Q: The target is a VOC domain-containing protein from Streptosporangium: MSILRTYARLWVDDLDQALPLLRKLVGREPDIRFAFDNVKAAAIGHFLVIEVPLEERAQYPASATVVVSDLDELTRQLAAHGGRITVPEAKSEVSRFLYARHVDGAEIEYVEWTPDLVQRIIG

The starting nanobody, numbered sequentially along its chain, is: QVQLVESGGGLVRTGGSLRLSCAASGSLSDSYAMKWYRQAPGLQREWIATIWSDDYIVYASSVEGRFTGSRENEETVYLYLNNLEPEDTAVYYCEVSQYGSPERYWGQGTQVTVSS

Modelled complex:
Amino acid sequence: MSILRTYARLWVDDLDQALPLLRKLVGREPDIRFAFDNVKAAAIGHFLVIEVPLEERAQYPASATVVVSDLDELTRQLAAHGGRITVPEAKSEVSRFLYARHVDGAEIEYVEWTPDLVQRIIG
Amino acid sequence: QVQLVESGGGLVRTGGSLRLSCAASGSLSDSYAMKWYRQAPGLQREWIATIWSDDYIVYASSVEGRFTGSRENEETVYLYLNNLEPEDTAVYYCEVSQYGSPERYWGQGTQVTVSS
């Protein structure tokens, strides 16, 4: 099991207003733009930019999104080290994902991409 | 398609309590969140709680400690409103959103009025 990518989460009021700076800093266009759980988001470099109004951001406590090669093994390692799943596994057409809290209180979204998406984004 | 019906609103005095319920019907995916919002006249709709699972509920700071959410089953959630103040007067809405989808479903709302 390996970590393929870690995204820092950036909560913004307007995705299109946030992207120009990130395009300049990262030097490229977003890898993907998508919607999940009633929000719009874009992955650019190692940022996951999420359009959520300030007053609603507390409902999304995860600080990072971590793409792993094997979500089942990740889950076993979490349990062995005192972590727990806070939001049960869900699926999209290109991913399996869940939210977890580590024993120390850190909250992370863990994602496994399909092989095709891994190839497209990571290489 | 999902239909949501809120109930349990009413008139209550300051310091009083109410229990709101939200019942969902129709086709839901295996993975969805049930959320509570409220809207007072002339204001934007305010998020107040998200029920991710039986054990994981997140509250807005404005209501934390006074409001308690719970899930009775896959289709029904409650919101217990305690120590109500006039500022809590609003139409309360439930909303369901399906994981991995931008689709959102809203109920018609239930009125809560808190008098002094």

A: All structures and outcomes here come from computational prediction, not measurement.

Q: The first trial changes the binder's Pro102 to Ser in CDR3. What happens?

A: Predicted affinity increases, and this becomes the running best. Proline rests against target Ala35, whereas serine lies against Val39 and Lys40. Binder Glu95 and the Val96 backbone gain hydrogen bonds to target Asn38, although binder Tyr99 loses some packing. Removing proline's rigid ring may let the loop settle differently.

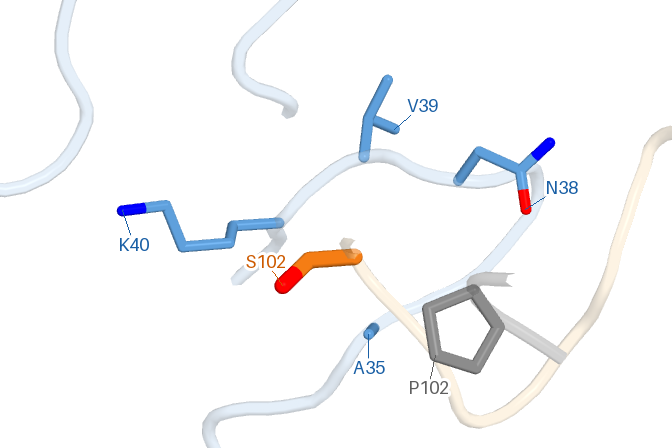
Pro102 to Ser near target Ala35, Asn38, Val39 and Lys40, with the old side chain gray, the new one orange and target residues blue. The close-ups each come from a single predicted structure, whose polar contacts are dashed; some don't hold up in repeat predictions, and the text doesn't count them.

Q: What about Trp52 to Thr with Tyr56 to Ile, both in CDR2?

A: The modelled interaction gets much weaker, with no reliable placement of the binder. Trp52 had covered target Tyr60 and Val87 and hydrogen-bonded to the Gln59 backbone. Tyr56 had touched Pro61, Thr86 and Val87 and hydrogen-bonded to Glu107. Losing both aromatics may remove too much surface, but their effects cannot be separated.

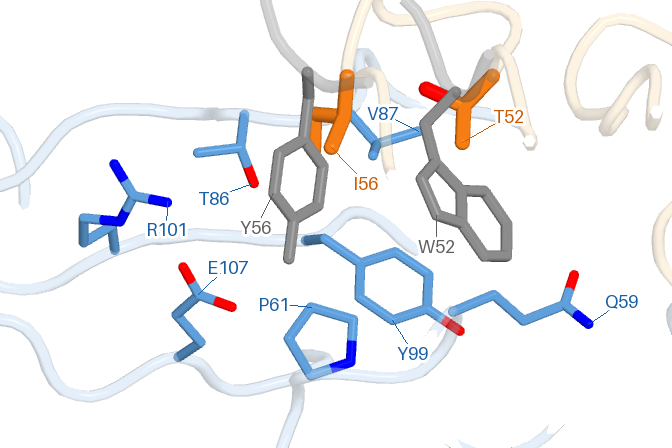
Trp52 to Thr and Tyr56 to Ile, overlaid on the earlier pose near target Gln59, Pro61, Val87 and Glu107.

Q: And Ser31 to Gln in CDR1?

A: It is predicted to impair binding. Serine has no steady contact here, while glutamine reaches target Ala90 and hydrogen-bonds to the Lys91 backbone. However, binder framework residue Tyr37 loses its hold on target Glu56, which may outweigh the gain.

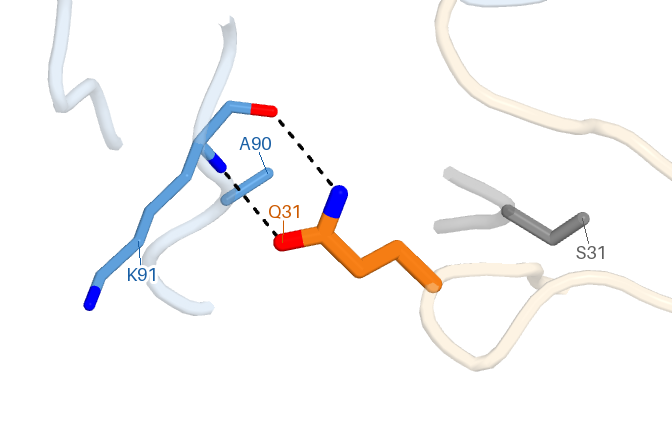
Ser31 to Gln beside target Ala90 and Lys91.

Q: The next trial combines Asp54 to Ser and Val58 to Arg in CDR2 with Ser101 to Ile in CDR3. How does it fare?

A: The trio is predicted to stabilize the complex and is carried forward. The longer Arg58 keeps valine's contact with target Gln59 and adds Pro61. Residue 101 moves its backbone hydrogen bond from target Asn38 to Asp37, and residue 54 makes no lasting contact either way. Binder Lys35 gains a salt bridge to target Glu56. No single substitution can take the credit.

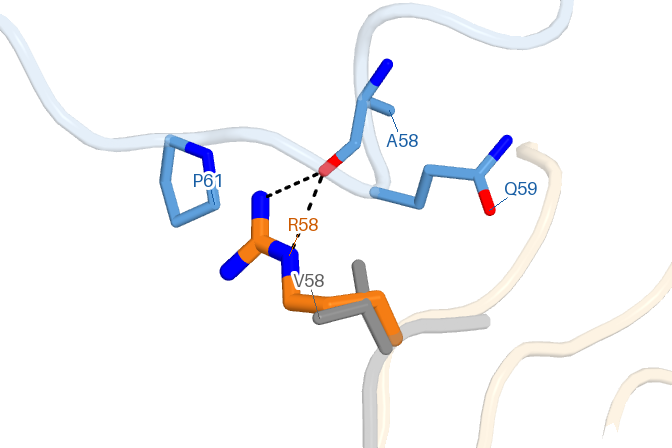
Val58 to Arg near target Ala58, Gln59 and Pro61.

Q: What follows from Ser53 to Pro in CDR2 and Gly100 to Pro in CDR3?

A: Predicted affinity decreases sharply. Residue 53 loses a faint contact with target Thr86, and residue 100 still only grazes Ala35. The binder shifts, breaking its Lys35 salt bridge to Glu56. The prolines may restrict backbone shapes these loops need.

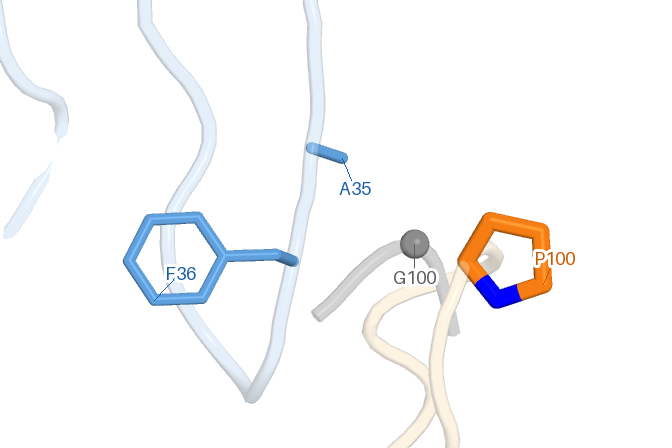
Gly100 to Pro near target Ala35 and Phe36.

Q: Suppose Ser31 to Gln is paired with Ser97 to Ala in CDR3?

A: Predicted binding is essentially unchanged, so the running best stays. Gln31 lies against target Pro88 and Ala90, where serine only brushed Pro88 and Glu89. Ala97 still touches target Asp37 but has no hydroxyl to bond with it. Glutamine's earlier penalty thus seems to depend on context.

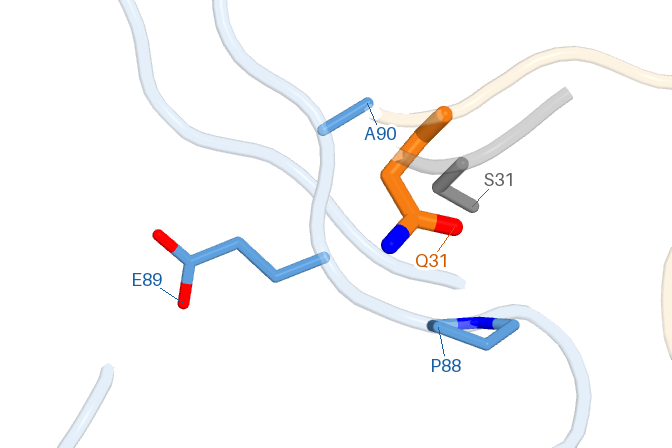
Ser31 to Gln near target Pro88, Glu89 and Ala90.

Q: How about Lys35 to Tyr in CDR1, with Tyr99 to Asn and Ser102 to Ile in CDR3?

A: These are predicted to destabilize the complex severely, leaving no dependable pose. Lys35 had formed salt bridges with target Asp37 and Glu56, which neutral tyrosine cannot do. Binder Tyr99 had rested against target Phe36 and Phe97, while Ser102 made only light contact. The lost charge and aromatic packing are both plausible causes.

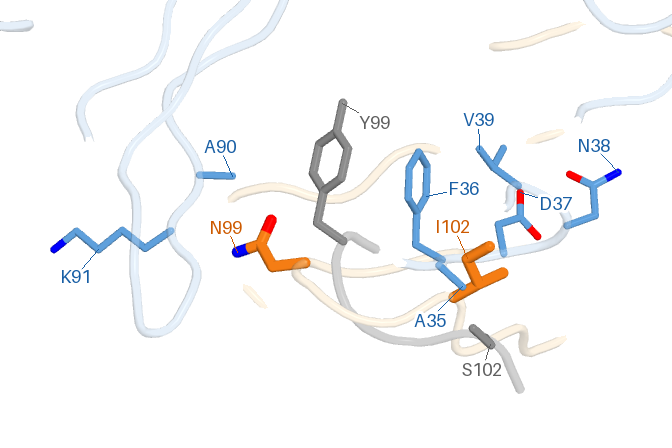
Tyr99 to Asn and Ser102 to Ile, overlaid on the earlier pose near target Phe36, Asp37 and Asn38.

Q: What do Ser31 to Asn, Tyr56 to Leu and Gly100 to Leu do, one in each CDR?

A: They are predicted to impair binding greatly. Leu56 touches target Thr86 and Pro88 but lacks tyrosine's hydrogen bond to Glu107. Asn31 finds no steady partner, Leu100 merely skims Phe36 and Ser92, and several contacts with target Glu56 disappear. Tyr56 looks valuable, though this trial does not isolate it.

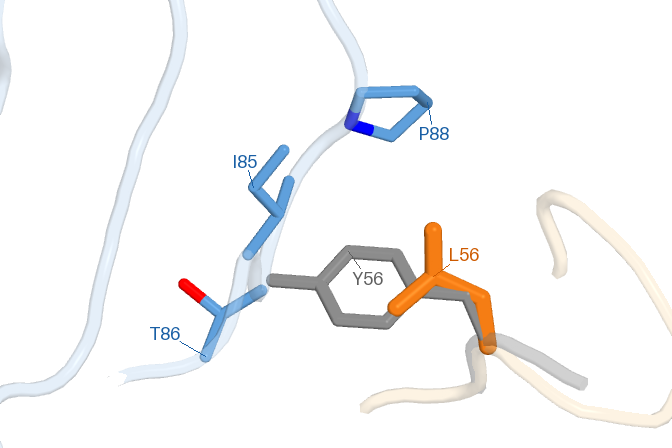
Tyr56 to Leu near target Ile85, Thr86 and Pro88, with the old binder overlaid on the new pose.

Q: And Ser97 to Ala alone?

A: The modelled interaction stays about as strong, and the substitution is not kept. Alanine retains contact with target Asp37 without the hydrogen bond, so that bond appears dispensable.

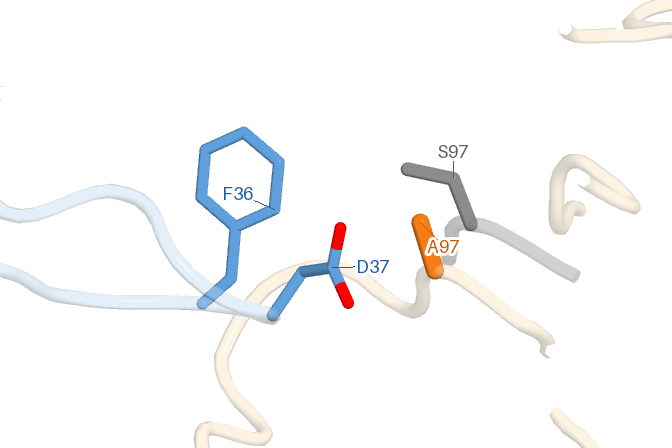
Ser97 to Ala beside target Phe36 and Asp37.

Q: What happens with Trp52 to Tyr, Arg58 to Lys and Ser102 to Gly?

A: Predicted affinity decreases markedly. Tyr52 keeps target Val87 and bonds to the Gln59 backbone but loses the packing against Tyr60. Lys58 retains arginine's contacts yet brings its positive charge near target Arg101, which may repel it. Gly102 hardly engages the target, and the binder's Lys35 and Tyr37 both release Glu56.

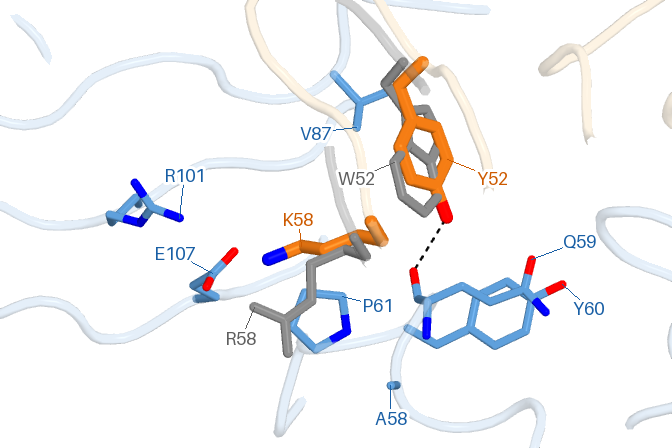
Arg58 to Lys and Trp52 to Tyr near target Gln59, Tyr60, Pro61, Val87 and Arg101.

Q: And Ser102 to Ile with Arg104 to Val, both in CDR3?

A: The pair is predicted to destabilize the complex substantially. Ile102 sits more firmly against target Ala35, and Val104 still touches Asn38. But valine cannot keep arginine's salt bridge to Asp37, and binder Lys35 loses its own to Glu56. The added nonpolar contact seems a poor exchange for those charge pairs.

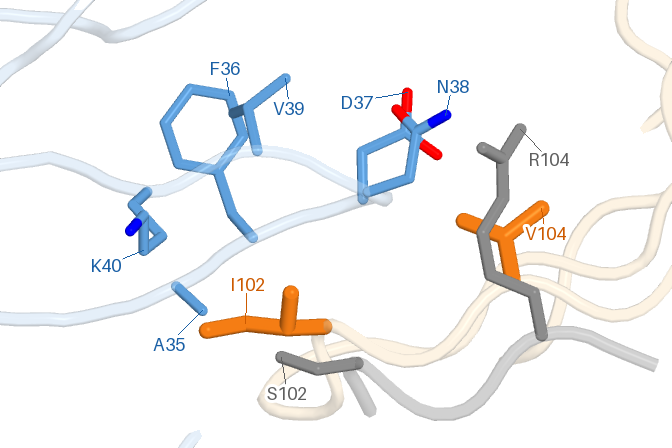
Ser102 to Ile and Arg104 to Val along target Ala35 through Lys40.

Q: What comes of Trp52 to Thr with Ser97 to Tyr?

A: The modelled interaction gets stronger, making this the running best. The binder shifts, and Thr52 gives up tryptophan's contacts with target Gln59 and Tyr60 to lie along Thr86 and Val87, hydrogen-bonding to the Thr86 backbone. Tyr97 leaves Asp37 and only brushes Phe36. Binder Ser31 now bonds to the target's Pro88 backbone, while Lys35 swaps Glu56 for Gln59.

A small polar residue may let CDR2 approach the target strand more closely. Thr52 fared poorly earlier alongside Ile56, so its value probably depends on the surrounding residues.

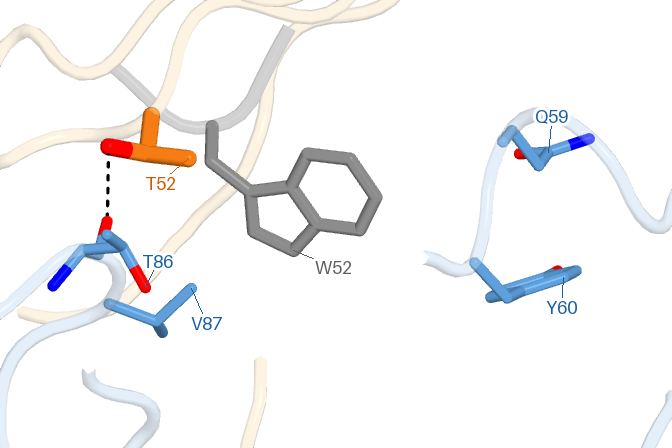
Trp52 to Thr near target Gln59, Tyr60, Thr86 and Val87.

Q: What does Ser54 to Trp do?

A: Predicted affinity decreases steeply, and no trustworthy pose emerges. In the running best, Ser54 nestles against target Pro88 and hydrogen-bonds with Arg84 and the backbone of Ile85 and Thr86. Tryptophan is probably too bulky for so close a fit.

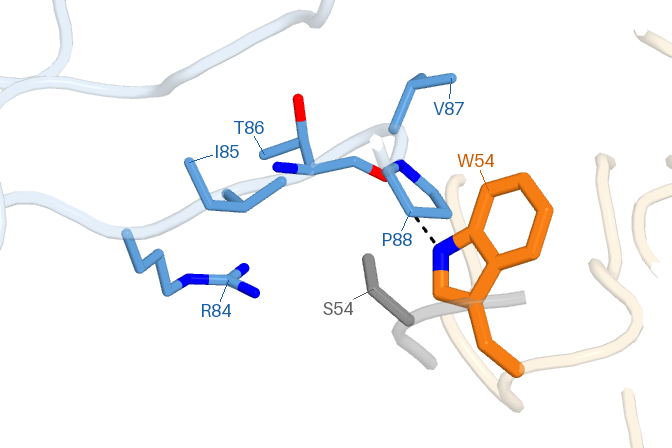
Ser54 to Trp beside target Arg84 through Pro88.

Q: And Lys35 to Val with Tyr99 to Glu?

A: This is predicted to impair binding severely, and the binder's position becomes uncertain. Valine cannot replace the Lys35 hydrogen bond to target Gln59. Binder Tyr99 had covered target Val87, Phe97 and the target's own Tyr99, a largely nonpolar patch likely to disfavor glutamate. Either loss could be responsible.

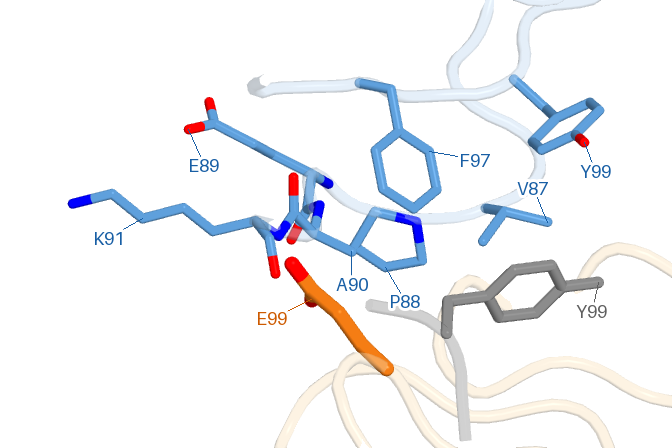
Tyr99 to Glu, overlaid on the earlier pose near target Val87, Phe97 and Tyr99.

Q: How do Thr52 to Ile and Ser102 to Pro fare?

A: The modelled interaction gets far weaker. Isoleucine still touches target Val87 but, lacking a hydroxyl, loses the bond to the Thr86 backbone. Pro102 gives up serine's contact with Phe36. The pose moves and binder Ser54 releases target Arg84, suggesting a looser grip on the strand.

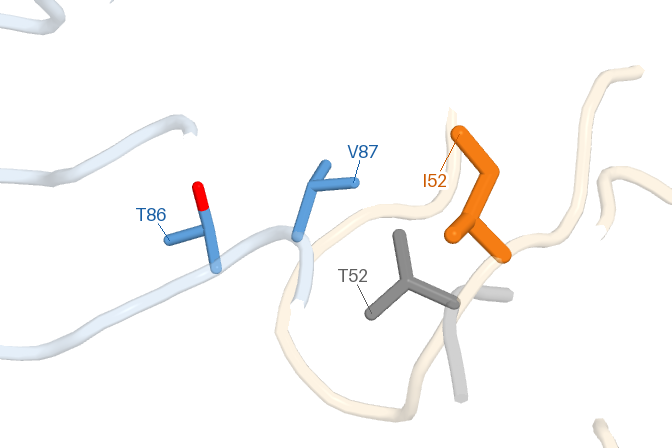
Thr52 to Ile beside target Thr86 and Val87.

Q: What about Ser31 to Tyr?

A: Predicted affinity decreases greatly. Serine had bonded to the target's Pro88 backbone and touched Ala90, whereas tyrosine rests on Glu89. Binder Thr52 and Ser54 also lose strand contacts, so the ring may push CDR2 away. New salt bridges from binder Arg58 and Arg104 do not compensate.

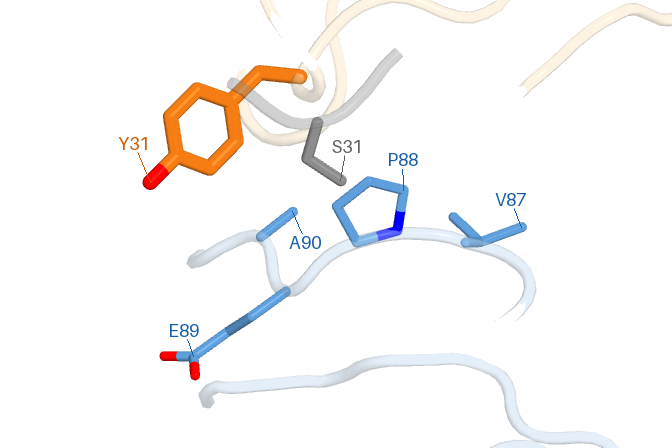
Ser31 to Tyr near target Pro88, Glu89 and Ala90.

Q: What is the effect of Thr52 to Phe, Ser53 to Arg and Tyr56 to Trp?

A: Together they are predicted to destabilize the complex heavily. Arg53 presses closer to target Pro88, but Phe52 loses the Thr86 backbone bond. Trp56 keeps Thr86 and Arg101 while losing Arg84 and the Glu107 hydrogen bond. The larger side chains appear to trade well-placed hydroxyls for unhelpful bulk.

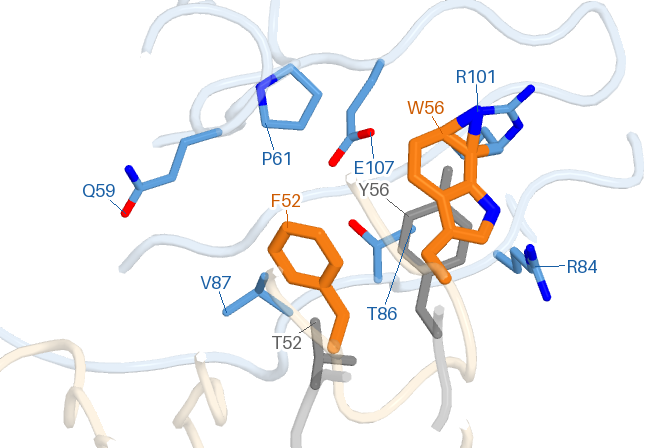
Tyr56 to Trp and Thr52 to Phe near target Arg84, Thr86, Val87, Arg101 and Glu107.

Q: And Ser54 to Arg, Arg58 to Tyr and Gly100 to Glu?

A: The modelled interaction gets much weaker, with no credible pose. Arg54 would put bulk and positive charge near target Arg84. Arg58 had hydrogen-bonded to the backbone of target Ala58 and Gln59, and Gly100 had skimmed Ala90 through Ser92. Crowding at position 54 would fit the tryptophan result, but any of these substitutions could contribute.

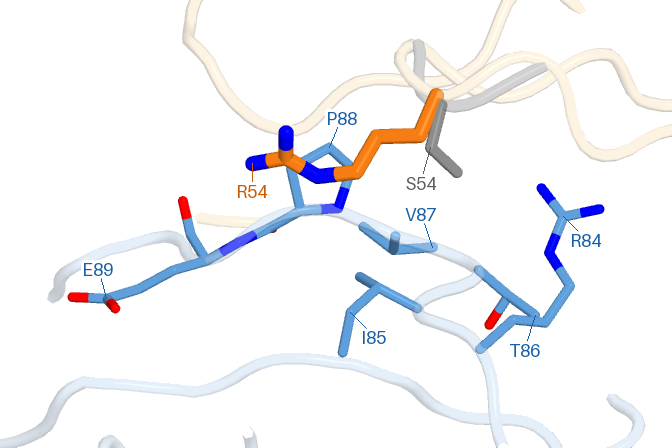
Ser54 to Arg, overlaid on the earlier pose near target Arg84 through Glu89.

Q: Which design is best overall?

A: The one combining Pro102 to Ser, Asp54 to Ser, Val58 to Arg, Ser101 to Ile, Trp52 to Thr and Ser97 to Tyr. Its interface is confidently modelled, and its predicted binding is far stronger than the starting design's: QVQLVESGGGLVRTGGSLRLSCAASGSLSDSYAMKWYRQAPGLQREWIATITSSDYIRYASSVEGRFTGSRENEETVYLYLNNLEPEDTAVYYCEVYQYGISERYWGQGTQVTVSS

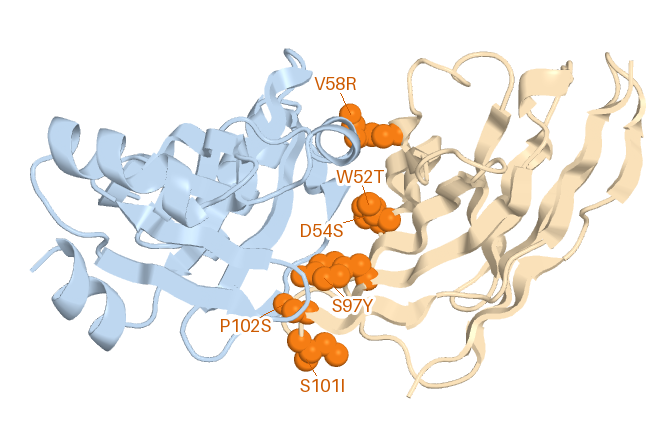
The whole final complex, with the target pale blue, the binder pale orange and side chains that differ from the start as orange spheres.

Q: What does this target want from a binder?

A: The predictions favor small hydroxyl side chains at binder positions 31, 52 and 54, hydrogen-bonding to the target backbone from Ile85 to Pro88. They favor tyrosine at 56, bonding to target Glu107, and at 99, covering target Val87, Phe97 and Tyr99. Binder Lys35, Tyr37, Trp47 and Arg58 gather around target Gln59, while framework Arg45 pairs with Glu56. In CDR3, Ser102 meets target Phe36 and Arg104 bonds to Asn38.

In this pose, the clearest thing to avoid is a bulky aromatic at 31 or 54. Less certainly, since the substitutions came in groups, the predictions disfavor replacing Lys35, Tyr56, Arg58, Tyr99 or Arg104, making Thr52 nonpolar, or putting prolines into the loops. Extra contacts do not seem to help when they cost the close fit along the target's strand.